# Tuning a minibinder against indolepyruvate ferredoxin oxidoreductase

The starting design was a 63-residue helical minibinder aimed at a bacterial indolepyruvate ferredoxin oxidoreductase. All structures and binding changes described here were predicted by computer, not observed in experiments.

Target sequence: MDKIDFLFVGVGGQGVLTASRLVSSVGFKSGYDVKLTEVHGMAQRGGSVESAVRLAKKVHSPLLSKGEVDFLVAFECLEAARYLEYLKPDGKLLVSDEMLPPLSVISGKAEYPVDIMDKIKDLGFDFDLVNASKLAKDVGNPKTINIIMMGLLSKYLDIPEDLWIESIKESLPERLHEINLKAFMVGRKYE

Starting design: QDLEEQEDVLFIAALDYVHEGKISLKEFKKLMRELPENASDPEKYKEVIEKYMKRMEEVKKAQ

The predicted pose of the binder on its target:
Amino acid sequence: MDKIDFLFVGVGGQGVLTASRLVSSVGFKSGYDVKLTEVHGMAQRGGSVESAVRLAKKVHSPLLSKGEVDFLVAFECLEAARYLEYLKPDGKLLVSDEMLPPLSVISGKAEYPVDIMDKIKDLGFDFDLVNASKLAKDVGNPKTINIIMMGLLSKYLDIPEDLWIESIKESLPERLHEINLKAFMVGRKYE
Amino acid sequence: QDLEEQEDVLFIAALDYVHEGKISLKEFKKLMRELPENASDPEKYKEVIEKYMKRMEEVKKAQ
């Protein structure tokens, strides 16, 4: 049973903590010891959300270090770029194609770099960029972006699908099960 | 909040400059490590932001 380190990043309202809690639940059901750390933004940043999950035989601490992350899952493009150095050289970056202006852009002090994913690709960073908003709309609920991204993530983990399904059902009200399980499968089957 | 906005200005400028070849990828990666590394210490965080803002201003003036 190997150690697996995840970092989930985005902005408020994107379901970042729901996603990290889901992975924690799935890891626990799979027999891992689990450490979940929920941080509301880096030290001075309102609006940004990050959450780390460590799955291992035994988790003693500490918080994740730069270059230790196996999976960086970003729900917003600028936030993906901020955390690139946390990712292992052979780690996996999964990005939801969302560009949500931070306060600095709203206030006019900066311009959102709409070509940011192209720029980081040109610099040699690899990633999967997914229009999860479009997929969530096709599923029938724009609030399912985070679960679609969990479906995508699940393709890279040796964890049975039924544990993901069970964890989703435990974490969401019954009225949301059907649409979120559909969203999960859309992400899990995404090519 | 003022530091948060300065960090955004800094990061976006640094990204442009590294993409344009005006700063090295090594320097950009160092900036990406130092910002979160010092984020829990307000005084060090401010110092790192001010250091790199000055650096980006120097790069801009050399154009």
């Amino acid at each position: 049973m190997d150690k697996i380190d995840f970092l989930f990043v985005g902005v408020g309202g994107q379901g970042v903590l729901t996603a990290s809690r889901l992975v924690s639940s799935v890891g626990f059901k799979s027999g891992y010891d689990v450490k979940l750390t929920e941080v509301h933004g880096m030290a001075q940043r309102g609006g940004s959300v990050e959450s780390a999950v460590r799955l291992a035989k035994k988790v003693h601490s500490p918080l994740l270090s730069k270059g230790e992350v196996d999976f960086l899952v970003a729900f917003e493009c600028l936030e993906a770029a901020r955390y690139l150095e946390y990712l292992k050289p052979d780690g996996k970056l999964l990005v939801s194609d969302e560009m949500l202006p931070p306060l600095s852009v709203i206030s006019g002090k900066a311009e959102y770099p709409v070509d940011i994913m192209d720029k980081i690709k040109d610099l040699g960073f690899d990633f999967d960029l997914v229009n999860a908003s479009k997929l969530a709309k096709d599923v029938g609920n724009p609030k399912t972006i985070n679960i679609i991204m969990m479906g995508l993530l699940s393709k890279y983990l040796d964890i049975p699908e039924d544990l993901w399904i069970e964890s989703i059902k435990e974490s969401l009200p019954e009225r949301l099960h059907e649409i979120n399980l559909k969203a999960f499968m859309v992400g899990r089957k995404y090519e | 909040q003022d530091l948060e906005e300065q960090e955004d200005v800094l990061f976006i400028a640094a990204l442009d400059y590294v993409h344009e070849g005006k700063i090295s990828l090594k320097e950009f990666k160092k900036l990406m490590r130092e910002l979160p590394e010092n984020a829990s210490d307000p005084e060090k965080y401010k110092e790192v932001i001010e250091k790199y803002m000055k650096r980006m201003e120097e790069v801009k003036k050399a154009q």

The binder's first helix laid F11, I12, L15 and V18 along a largely nonpolar stretch of the target that included L78, A81, P113, I116 and L123. Around them, binder E5, D8 and D16 formed salt bridges with target K109, R82 and K119, respectively. The second helix rested against target L84, E85 and Y86.

Every change below is in the binder, and each mutant was compared with the working design, the best one up to that point.

## L15R+A39Y

L15 packed against target I116 and K119, while A39 grazed target M42 and A43. The mutant ranked far worse, with no reliable binding pose. Arginine may have brought unwelcome positive charge near the target's K119, though the bulky tyrosine could also have been responsible.

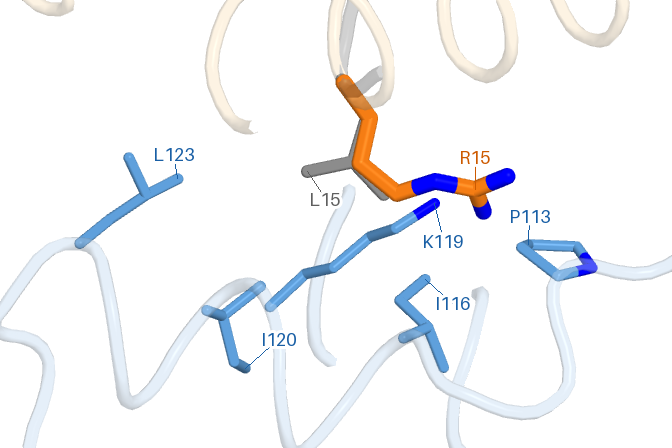
L15R laid onto the earlier pose near target I116 and K119, with the old side chain gray, the new one orange and target residues blue. Dashes in these pictures mark polar contacts in a single prediction; the text follows the consensus of the predictions, so the two can differ.

## D8Q+K29F+S40G

D8 paired with target R82 and hydrogen-bonded to S104. K29 lay against target E85 and F125, and S40 had no lasting contact. Predicted affinity was far lower, and the model could not place the binder with confidence. A lost salt bridge or a loop loosened by glycine might have contributed.

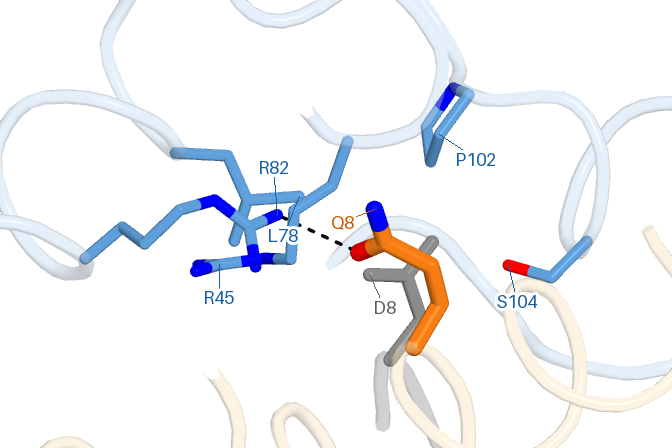
D8Q beside target R82, P102 and S104.

## E4D+E5G+R33H

E4 touched target R45 and G46, E5 engaged target S107 and K109, and R33 formed a salt bridge with target E85. This combination scored far below the working design and gave no dependable pose. It put several polar contacts at risk, and glycine may also have weakened the first helix.

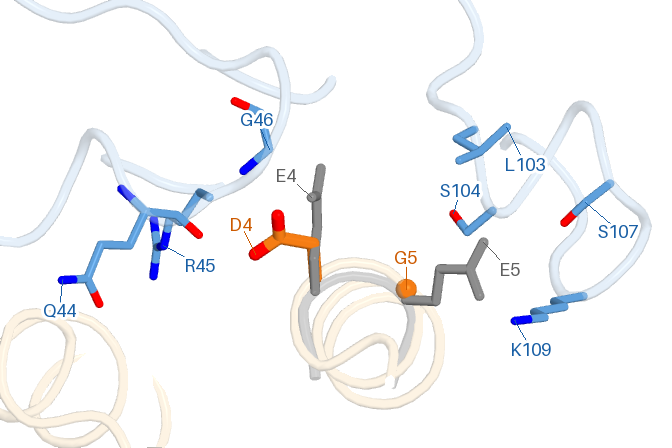
E4D and E5G near target R45, G46, S107 and K109.

## F11Y

F11 nestled against target L78, A81 and R82. Adding a hydroxyl made the design underperform badly in silico, leaving its placement uncertain. The site probably lacked room or a hydrogen-bond partner for that group.

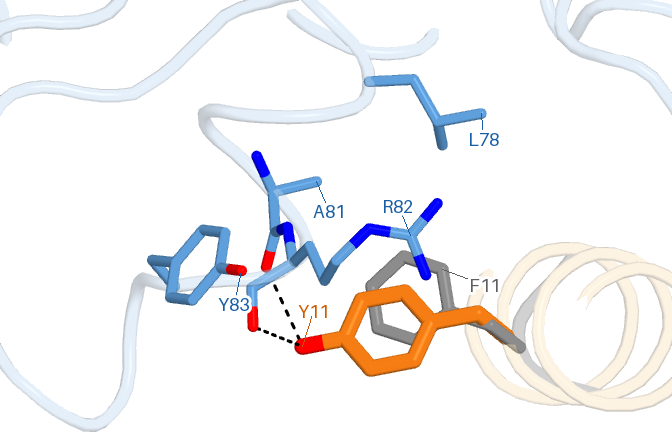
F11Y among target L78, A81, R82 and Y83.

## I12F

I12 packed against target P113. With phenylalanine there, predicted affinity was higher. The ring kept that contact and also reached target L78 and A110, so fuller nonpolar packing plausibly outweighed contacts lost elsewhere. This mutant became the working design.

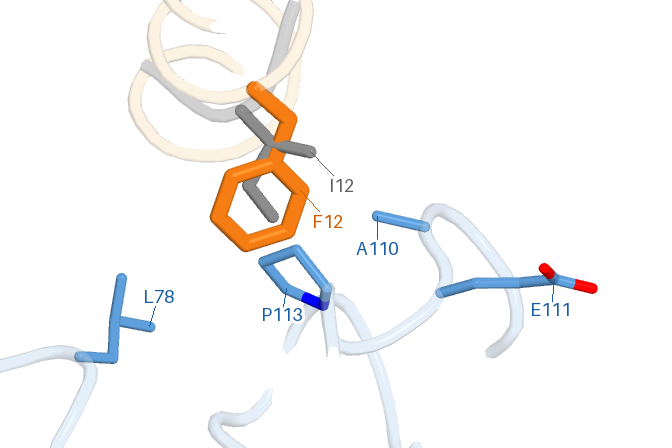
I12F beside target L78, A110 and P113.

## K29M+S40G+Y45F

K29 rested on target E85, S40 brushed target M42, and Y45 lay against target Q44. The mutant ranked far worse. No trustworthy pose emerged, so the contacts could not explain the drop.

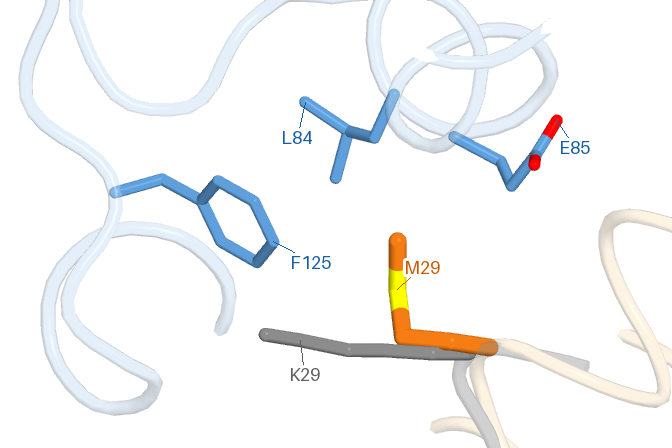
K29M near target L84, E85 and F125.

## F12V+V18L+A39I

F12 spanned target L78, A110 and P113, while V18 met target L123 and A39 met target R45. Predicted affinity fell steeply, and the binder had no settled placement. Valine may have been too short at position 12, or the larger side chains at 18 and 39 may have crowded the interface.

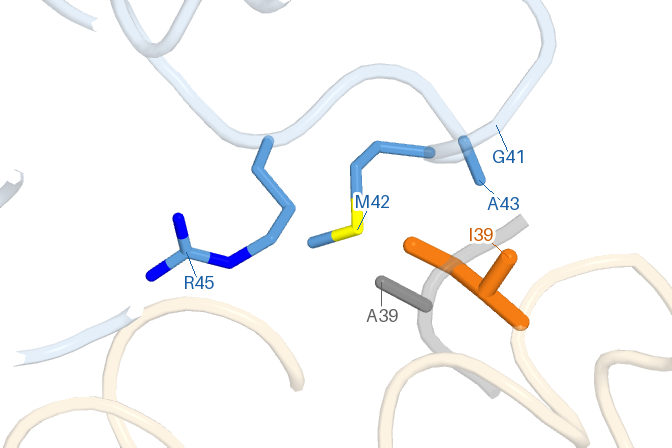
A39I near target M42, A43 and R45.

## F12I+L25F

F12 covered target L78, A110 and P113, whereas L25 only skimmed target L123. The pair scored far below the working design, without a credible pose. Isoleucine had allowed a pose in the starting design, which casts suspicion on L25F without proving it responsible.

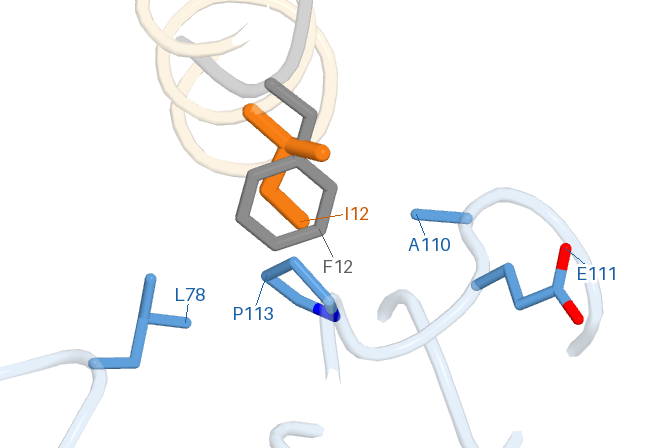
F12I beside target L78, A110 and P113.

## E5V

E5 packed on target L103 and S104, hydrogen-bonded to S107 and paired with K109. The mutant ranked about level with the working design and was not kept. Valine lost the polar bonds but packed against target L103, S104 and K109, suggesting that nonpolar contact could stand in for them.

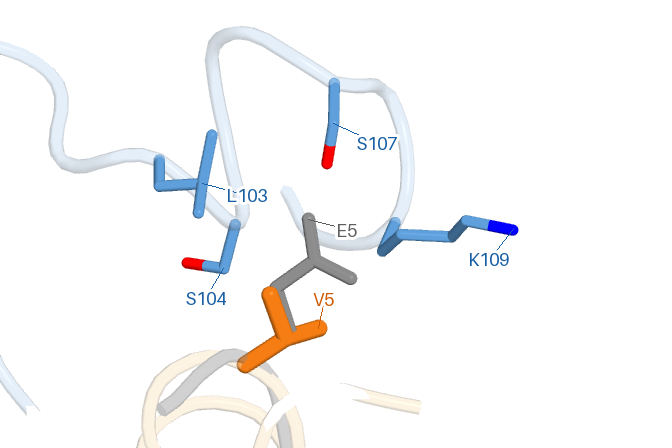
E5V among target L103, S104, S107 and K109.

## F12I+S40G+P42E

F12 lay against target L78, A110 and P113, while S40 and P42 lightly touched target M42 and Q44, respectively. The mutant underperformed in silico. I12 reached only target P113, and neither G40 nor E42 held a steady contact. Reduced packing may have mattered, but the changes were not separated.

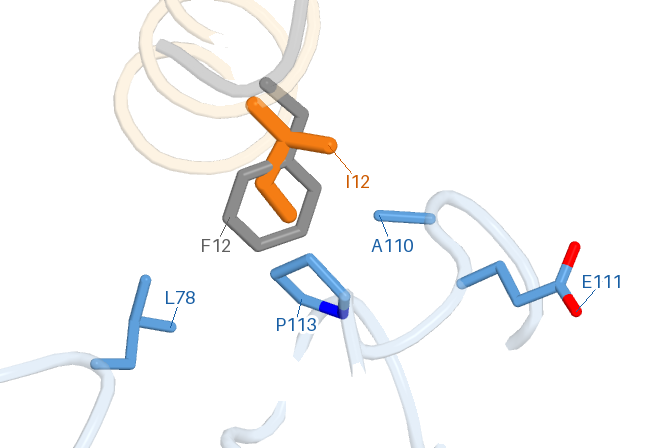
F12I next to target L78, A110 and P113.

## F28Y+P36H

F28 packed on target L123, and P36 on target Y83 and Y86. Together the changes scored above the working design and were carried forward. Y28 hydrogen-bonded to the backbone of target A81, while H36 kept the proline's packing partners and added a hydrogen bond to target E85. Either bond could have helped anchor the second helix.

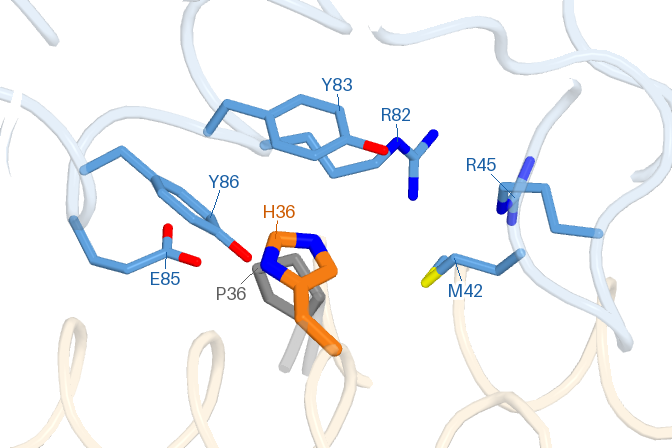
P36H near target Y83, E85 and Y86.

## D8Q

D8 now formed salt bridges with target R45 and R82, as well as a hydrogen bond to S104. Glutamine alone made predicted affinity far lower, and no convincing pose remained. In this setting, the binder seemed to depend on a negative charge between the target's arginines.

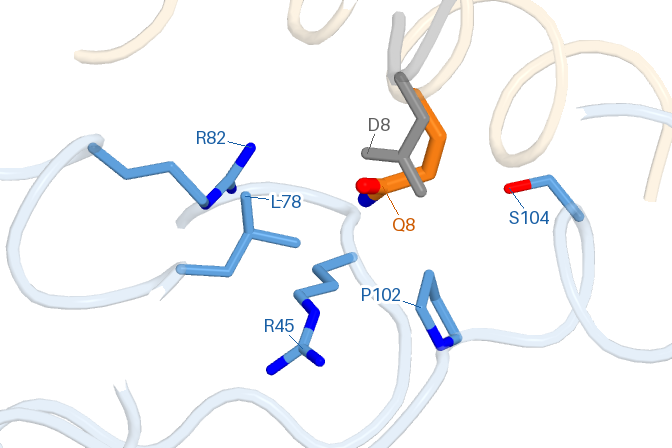
D8Q near target R45, R82 and S104.

## D8Q+F12I+K29F

D8 paired with target R45 and R82, F12 packed on target L78, V105, A110 and P113, and K29 touched target E85. The mutant outperformed the working design in silico and replaced it.

Q8 packed on target P102 and hydrogen-bonded to S104 and the backbone of L103 and S104. I12 contacted target L78 and P113, and F29 spread over target L84, E85 and F125.

Each change had appeared in a losing mutant, so the benefit apparently depended on context. The smaller residue at 12 may have let Q8 settle against the target's backbone. Yet Q8, I12 and F29 had fared badly together earlier, when S40G was present and Y28 and H36 were absent.

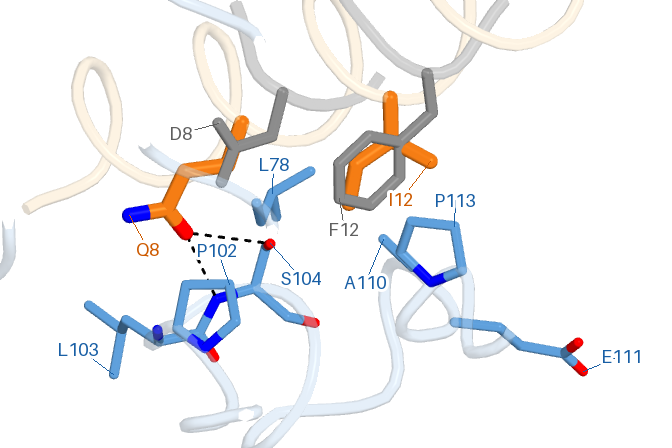
D8Q and F12I near target L78, P102, L103, S104 and P113.

## L25Y+Y28F+H36N

L25 grazed target L123, Y28 bonded to the backbone of target A81, and H36 now hydrogen-bonded to target E50. This mutant ranked far worse and could not be placed reliably. Losing the tyrosine hydroxyl, shortening residue 36 or adding bulk at 25 could each have unsettled the second helix.

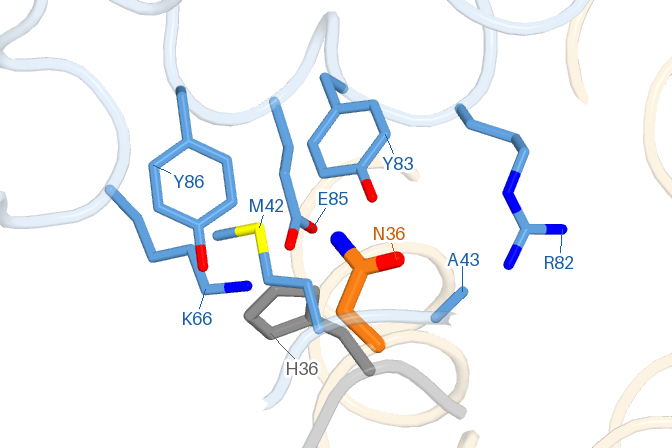
H36N near target K66, Y83, E85 and Y86.

## Q8T

Q8 hydrogen-bonded to target L103 and S104. Threonine scored far below it. T8 still packed on target P102 and S104, but those hydrogen bonds vanished, as did the one from binder E5 to target S107. Threonine was probably too short to replace glutamine's amide.

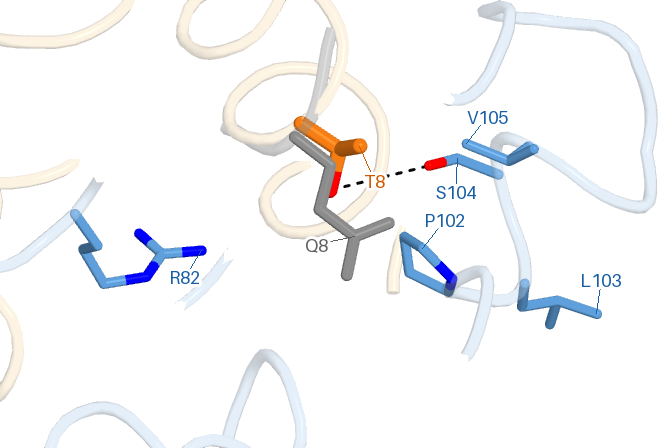
Q8T beside target P102, L103 and S104.

## E4D+L25F+Y45M

E4 brushed target G47 and L103, L25 skimmed target L123, and Y45 had no persistent contact. Predicted affinity dropped sharply, with no dependable pose. Such marginal contacts did not explain the loss.

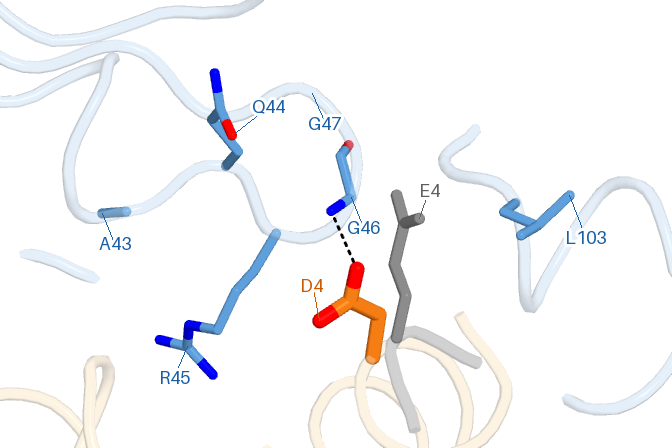
E4D near target R45, G47 and L103.

## What this target wants from a binder

The best design came from D8Q+F12I+K29F and ranked far better than the start, with a confidently predicted interface. It carried D8Q+F28Y+K29F+P36H, position 12 having returned to isoleucine.

Final design: QDLEEQEQVLFIAALDYVHEGKISLKEYFKLMRELHENASDPEKYKEVIEKYMKRMEEVKKAQ

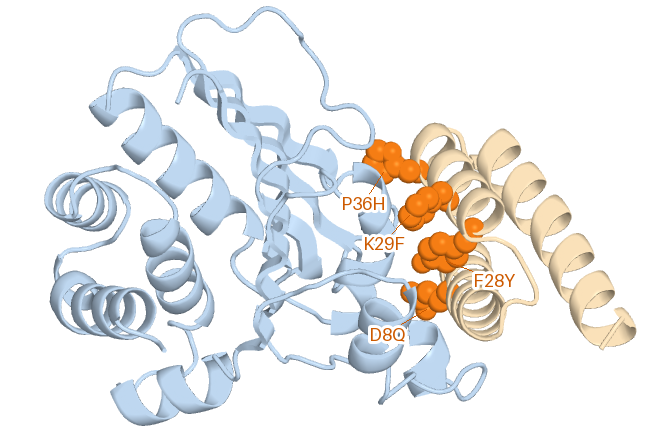
The final complex, with the target pale blue, the binder pale orange and side chains that differ from the start as orange spheres.

On the first helix, the predictions favored a nonpolar face of F11, I12 or F12, L15 and V18 against the target's patch from L78 to L123. Binder D16 and H19 bordered it, meeting target K119 and D122. Position 8 did best with a polar side chain suited to its setting: aspartate paired with the target's arginines, or glutamine reaching target L103 and S104. Position 5 accepted glutamate or valine.

On the second helix, the favored combination had hydrogen-bonding Y28 and H36, aromatic F29 over target L84 and F125, and R33 paired with target E85.

The predictions argued most directly against tyrosine at 11, threonine at 8, and introducing Q8 without supporting changes. Mutants with aromatics at 25, larger residues at 39, aspartate at 4 or glycine at 40 also ranked worse, although those changes were never tested alone.